Designing a nanobody against Ta1429

The target is the UPF0159 protein Ta1429 from Thermoplasma acidophilum: EKVRLIKYSNEREEMQKVLALLMYPFAEDASGIISRIKAMELSEASAILERIRDLRKNRRMKVGRPFEAVNYVFEVTTNYGAFRDLQRHRFLSIVRKPLTVSYGFDVPPIIAKMPDLSEEYAEAMKDAERVYRIIKERYGAWIAQYAVPFAYRYPVVFTTNLAEATYFIELRSTPQAHFDLRDIAIRMYNEIKSVHPSLAGIIKFV

The starting nanobody, numbered sequentially along its chain, is: QVQLVESGGALVQPGGSLRLSCAASGFTFSDYQMRWYRQAPGKEREWVAAISYEGGSTAYEDSVKGRFTISRDDARNTVYLQMNSLKPEDTAVYYCAKEGDYTGDTYEFDSWGQGTQVTVSS

All structures and outcomes here are computed rather than measured, and real binding may differ.

Q: The starting binder has no reliable placement on the target, so its contacts are unknown. How do S52L, Y53V and S57H in its CDR2 loop, with G104S in CDR3, alter recognition?

A: Predicted recognition probably worsens. The variant cannot be placed reliably either, so no contacts explain the result. The starting design remains the current lead.

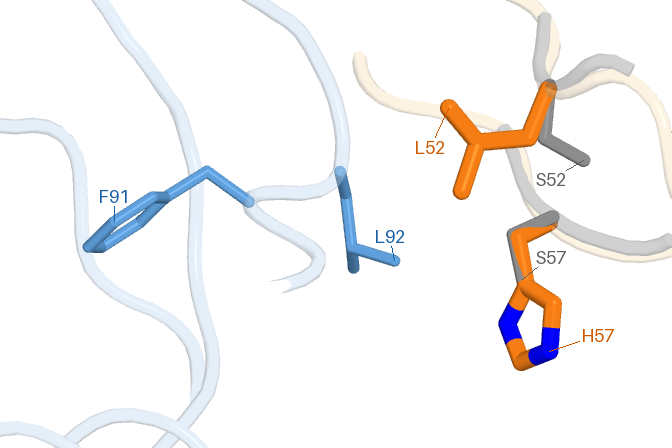
S57H and S52L with target Phe91 and Leu92, the earlier binder overlaid on the variant's pose, with old side chains gray, new ones orange and target residues blue. Only one of the repeated predictions is pictured each time, with dashes for its possible hydrogen bonds; some don't hold up in repeat predictions, and the text doesn't count them.

Q: Can a variant with Q33R in CDR1 and T103V, G104W, D105G and T106S in CDR3 out-bind the starting design?

A: Yes, by a large predicted margin, and it becomes the current lead. A defined pose appears, with binder Arg33 resting against target Val195 and hydrogen-bonding to its backbone. The binder's Gly105 backbone bonds to target Ser9, and its Ser106 meets target Lys7, while its Val103 and Trp104 find no regular partner. This variant alone cannot apportion the credit.

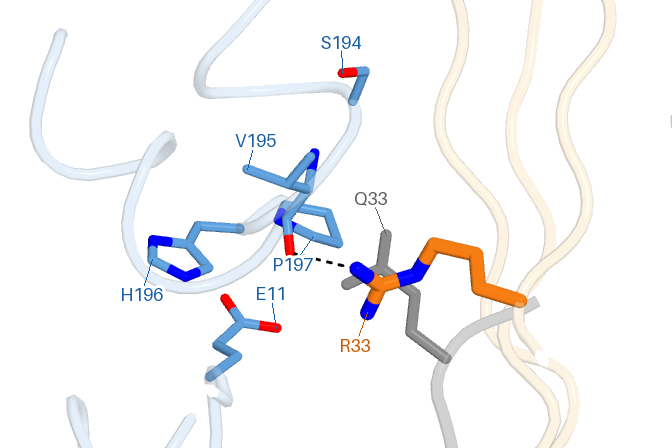
Q33R beside target Glu11 and Ser194 through Pro197.

Q: R33Q replaces the arginine touching target Val195, and G56S changes a CDR2 residue without a consistent contact. True or false: together they change binding very little.

A: False; predicted binding deteriorates sharply, and the variant is dropped. Its pose becomes uncertain. Losing the arginine is a plausible cause, although replacing a flexible glycine could also matter.

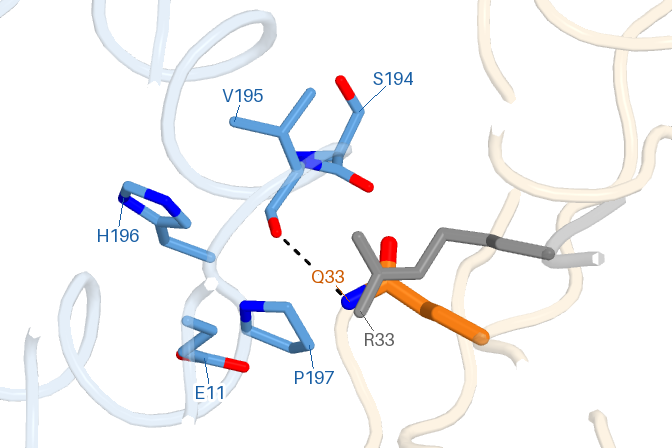
R33Q with target Glu11, Val195 and Pro197.

Q: Now R33Q comes with F109Y, in CDR3, where the binder's phenylalanine lies against target Arg4 and Ile6. Keep or toss?

A: Toss; modelled binding is far worse, again without a dependable pose. Two different pairings now share R33Q and a large loss, which suggests that binder position 33 matters.

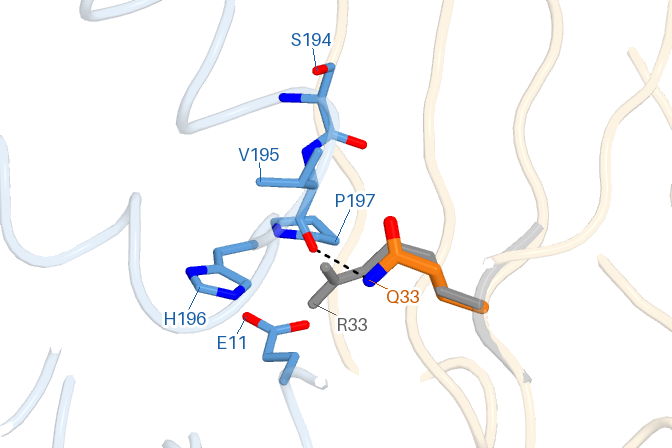
R33Q near target Glu11 and Val195, with the earlier binder overlaid on the variant's pose.

Q: Binder Arg33 holds target Val195, while binder Ser52 and Trp104 have no lasting contacts. How do R33K, S52N and W104E alter recognition?

A: Predicted recognition improves, making this the current lead. Binder Lys33 retains the contacts with target Val195, touches target Pro197 and forms a salt bridge with target Glu11. Binder Asn52 hydrogen-bonds to the target's Glu11 and Ser198 and leans on its Leu42. Binder Glu104 stays unengaged. The new polar pairings may outweigh bonds lost elsewhere, including one from binder Arg35 to target Tyr8.

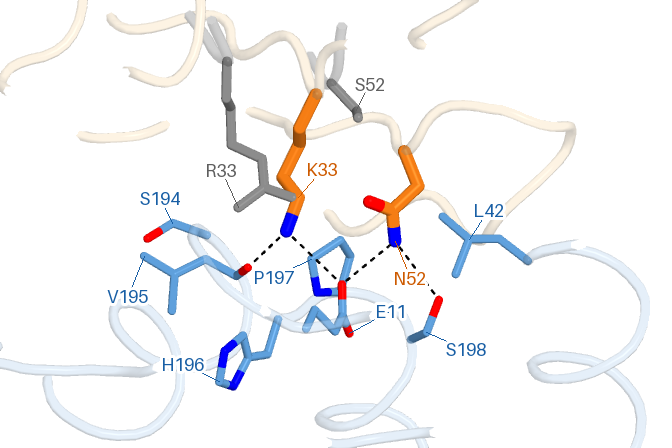
R33K and S52N among target Glu11, Leu42, Val195, Pro197 and Ser198.

Q: K33R and N52S replace both of those partners of target Glu11, and E104Y changes the unengaged glutamate. Can this variant out-bind the current lead?

A: No, it is predicted to fall short and is set aside. Binder Arg33 still bonds to target Val195 but makes no salt bridge, and binder Ser52 holds nothing consistently. Weaker engagement of target Glu11 may contribute.

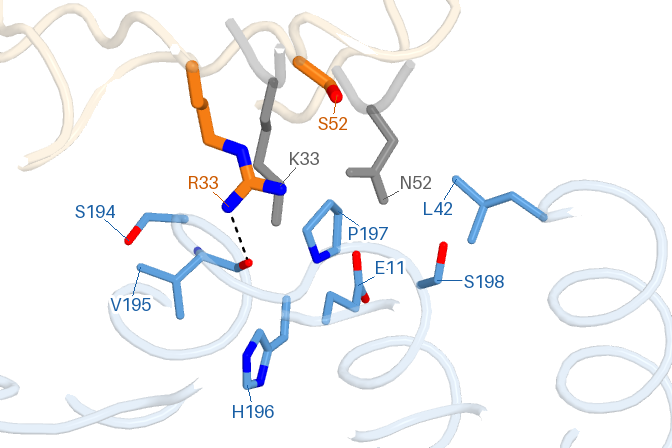
K33R and N52S with target Glu11, Leu42, Val195 and Ser198.

Q: Binder Ala50, in CDR2, touches target Ser194, while binder Ser30 and Asp31, in CDR1, lack regular partners. True or false: S30D, D31E and A50T change binding very little.

A: True, as computed, so the current lead stays. Binder Thr50 hydrogen-bonds to the backbone of target Ser194 and reaches target Pro197, while both CDR1 positions remain free. A backbone bond from binder Ser57 to target Ser198 disappears, perhaps offsetting the gain.

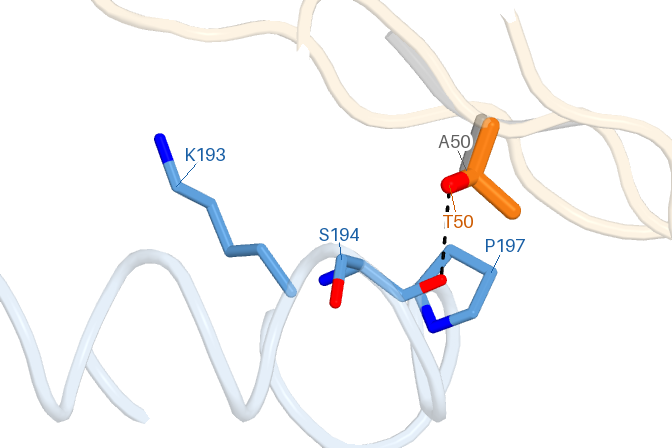
A50T beside target Lys193, Ser194 and Pro197.

Q: N52S shortens the side chain touching target Glu11, Leu42 and Ser198, and E104Y replaces one without a partner. Keep or toss?

A: Toss; expected binding worsens. Binder Ser52 keeps only a bond to target Glu11, and binder Glu54 loses bonds to the target backbone at Leu42 and Ser43. CDR2 may sit less snugly, though E104Y could share the blame. Since this pair loses ground with or without K33R, lysine's advantage over arginine is unproven.

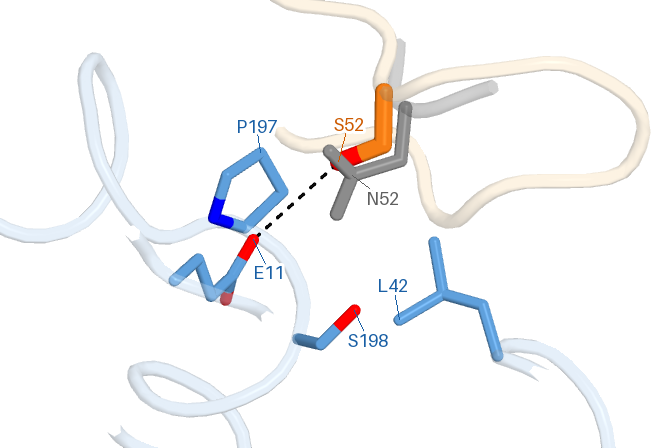
N52S with target Glu11, Leu42, Pro197 and Ser198.

Q: Binder Lys33 pairs with the target's Glu11 and touches its Val195 and Pro197. How does K33Q, together with N52S and E104Y, alter recognition?

A: Predicted recognition worsens greatly, and the current lead stands. Binder Gln33 still bonds to the backbone of target Val195, but the salt bridge is gone, and binder Ser52 only grazes the target. K33Q alone separates this variant from the previous, milder loss. Positive charge near target Glu11, which either lysine or arginine supplies, is probably what glutamine lacks.

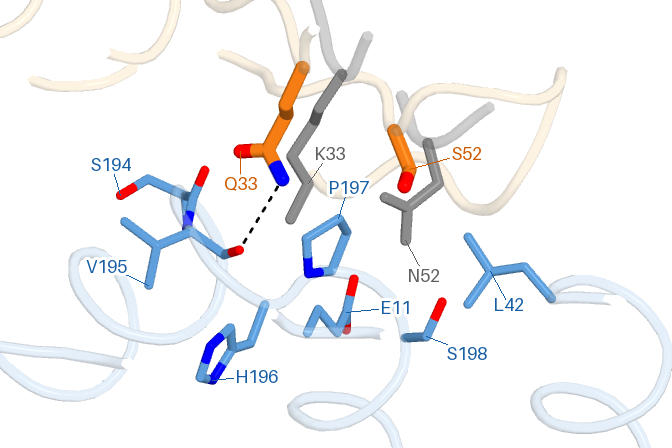
K33Q and N52S among target Glu11, Leu42, Val195 and Pro197.

Q: S30D and D31E return at the free CDR1 positions, with A50T at target Ser194 and N52S at target Glu11, Leu42 and Ser198. Can this combination out-bind the current lead?

A: Yes, slightly, in the prediction, and all four mutations are carried forward. Binder Thr50 again bonds to the backbone of target Ser194 and meets target Pro197, while binder Ser52 merely brushes target Leu42 and Pro197. The other three mutations only tied without N52S, so serine seems mildly helpful in this setting. Its sparser contacts do not explain why.

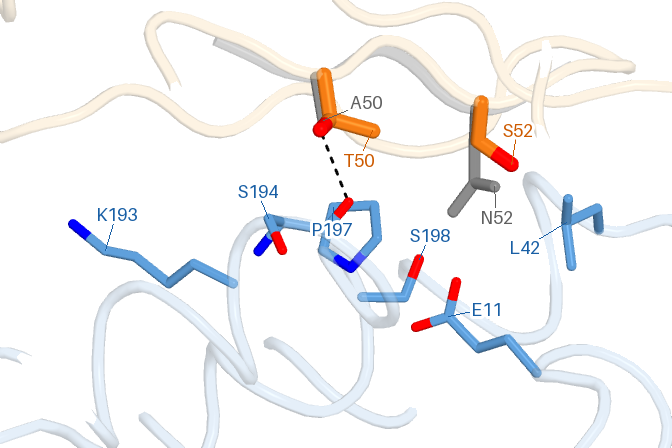
A50T and N52S with target Glu11, Leu42, Ser194 and Pro197.

Q: Binder Tyr102, in CDR3, lies against Ser9 and Asn10 in a target loop. True or false: Y102S changes binding very little.

A: False; computed binding deteriorates steeply, so the tyrosine stays. Binder Ser102 has no stable contact, and binder Tyr107 loses its packing against target Tyr8 and Ser9. A new salt bridge from binder Glu44 to target Arg187 does not compensate. The broad aromatic ring probably covers surface that serine cannot reach and helps position the rest of CDR3.

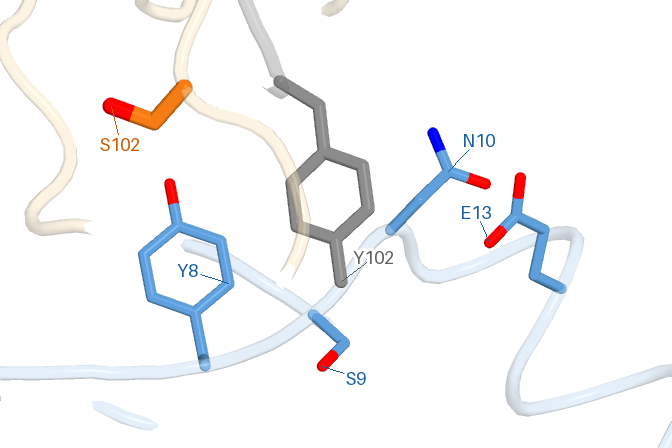
Y102S beside target Tyr8, Ser9, Asn10 and Glu13.

Q: Binder Tyr53 rests on target Leu42, while binder Asp30 and Glu104 are unengaged. D30S, Y53F and E104K: keep or toss?

A: Either; predicted binding is about the same, and the current lead is retained. None of the new side chains makes a persistent contact. Binder Glu54 now rests on target Leu42, possibly standing in for the tyrosine.

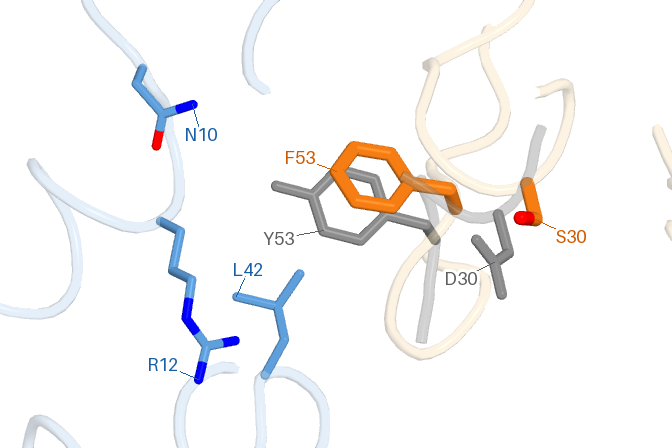
Y53F and D30S with target Asn10, Arg12 and Leu42.

Q: In the current lead, Phe109 has no regular target partner, just like Asp30 and Glu104. How do D30S, E104K and F109L alter recognition?

A: Modelled recognition is essentially unchanged, and the variant is not adopted. The replacements are equally unengaged, which may be why even a charge reversal at binder position 104 is tolerated.

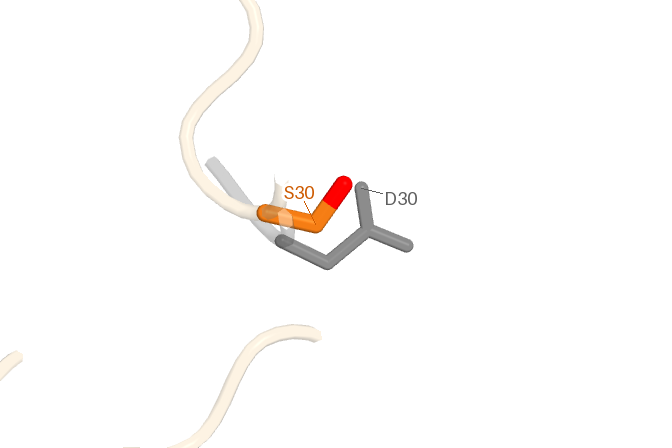
D30S, with no target residue near enough to be drawn.

Q: Binder Ser106 also lacks a consistent contact in the current lead. Can S106D, with D30S and E104K, produce a stronger binder?

A: No, the prediction is a tie, so nothing is carried forward. Binder Asp106 only skims target Lys7, and the other two positions remain free. Opposite charges apparently add little when they meet so loosely.

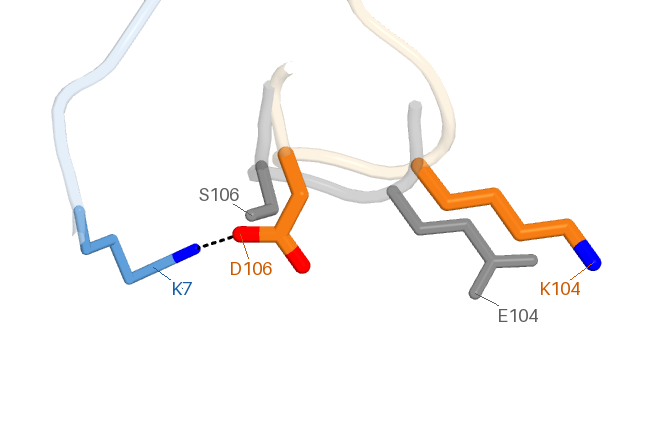
S106D and E104K with target Lys7.

Q: Binder Ser52 lightly touches target Leu42 and Pro197, while binder Glu104 and Ser106 are free. True or false: S52N, E104K and S106D change binding very little.

A: False; predicted binding deteriorates severely, and the variant is discarded. No trustworthy pose remains, so contacts cannot explain the loss. Each mutation is tolerated in another variant, including Asn52 alongside Thr50 in the binder, so the combination may be responsible.

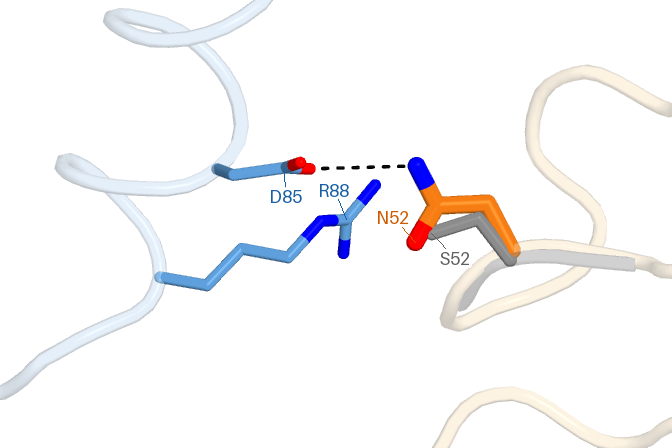
S52N near target Asp85 and Arg88, with the earlier binder overlaid on the variant's pose.

The best design overall is the variant that adds S30D, D31E, A50T and N52S, and it is predicted to bind far better than the start: QVQLVESGGALVQPGGSLRLSCAASGFTFDEYKMRWYRQAPGKEREWVATISYEGGSTAYEDSVKGRFTISRDDARNTVYLQMNSLKPEDTAVYYCAKEGDYVEGSYEFDSWGQGTQVTVSS

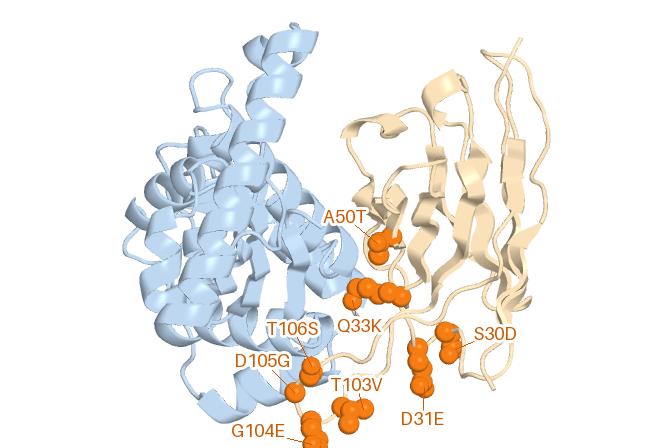
The whole final complex, with the target pale blue, the binder pale orange and side chains that differ from the start as orange spheres.

The predictions most clearly favor two binder features: a positive side chain at position 33, where lysine pairs with target Glu11, and a large ring at 102, where tyrosine covers target Ser9 and Asn10. They slightly favor threonine at 50, against target Ser194 and Pro197, combined with serine at 52, though the preference at 52 appears to depend on the surrounding sequence.

Other modelled contacts come from binder residues that are never mutated, so their importance is untested. These include Trp47 against target Asn190, Lys193 and Ser194, Tyr107 along target Tyr8 through Asn10, and salt bridges from binder Glu54 and Asp62 to target Arg12 and Lys193, respectively.

Changes at binder positions 30, 31, 104, 106 and 109 show no clear benefit of their own. The predictions argue against glutamine at 33, serine at 102, and combining S52N with E104K and S106D.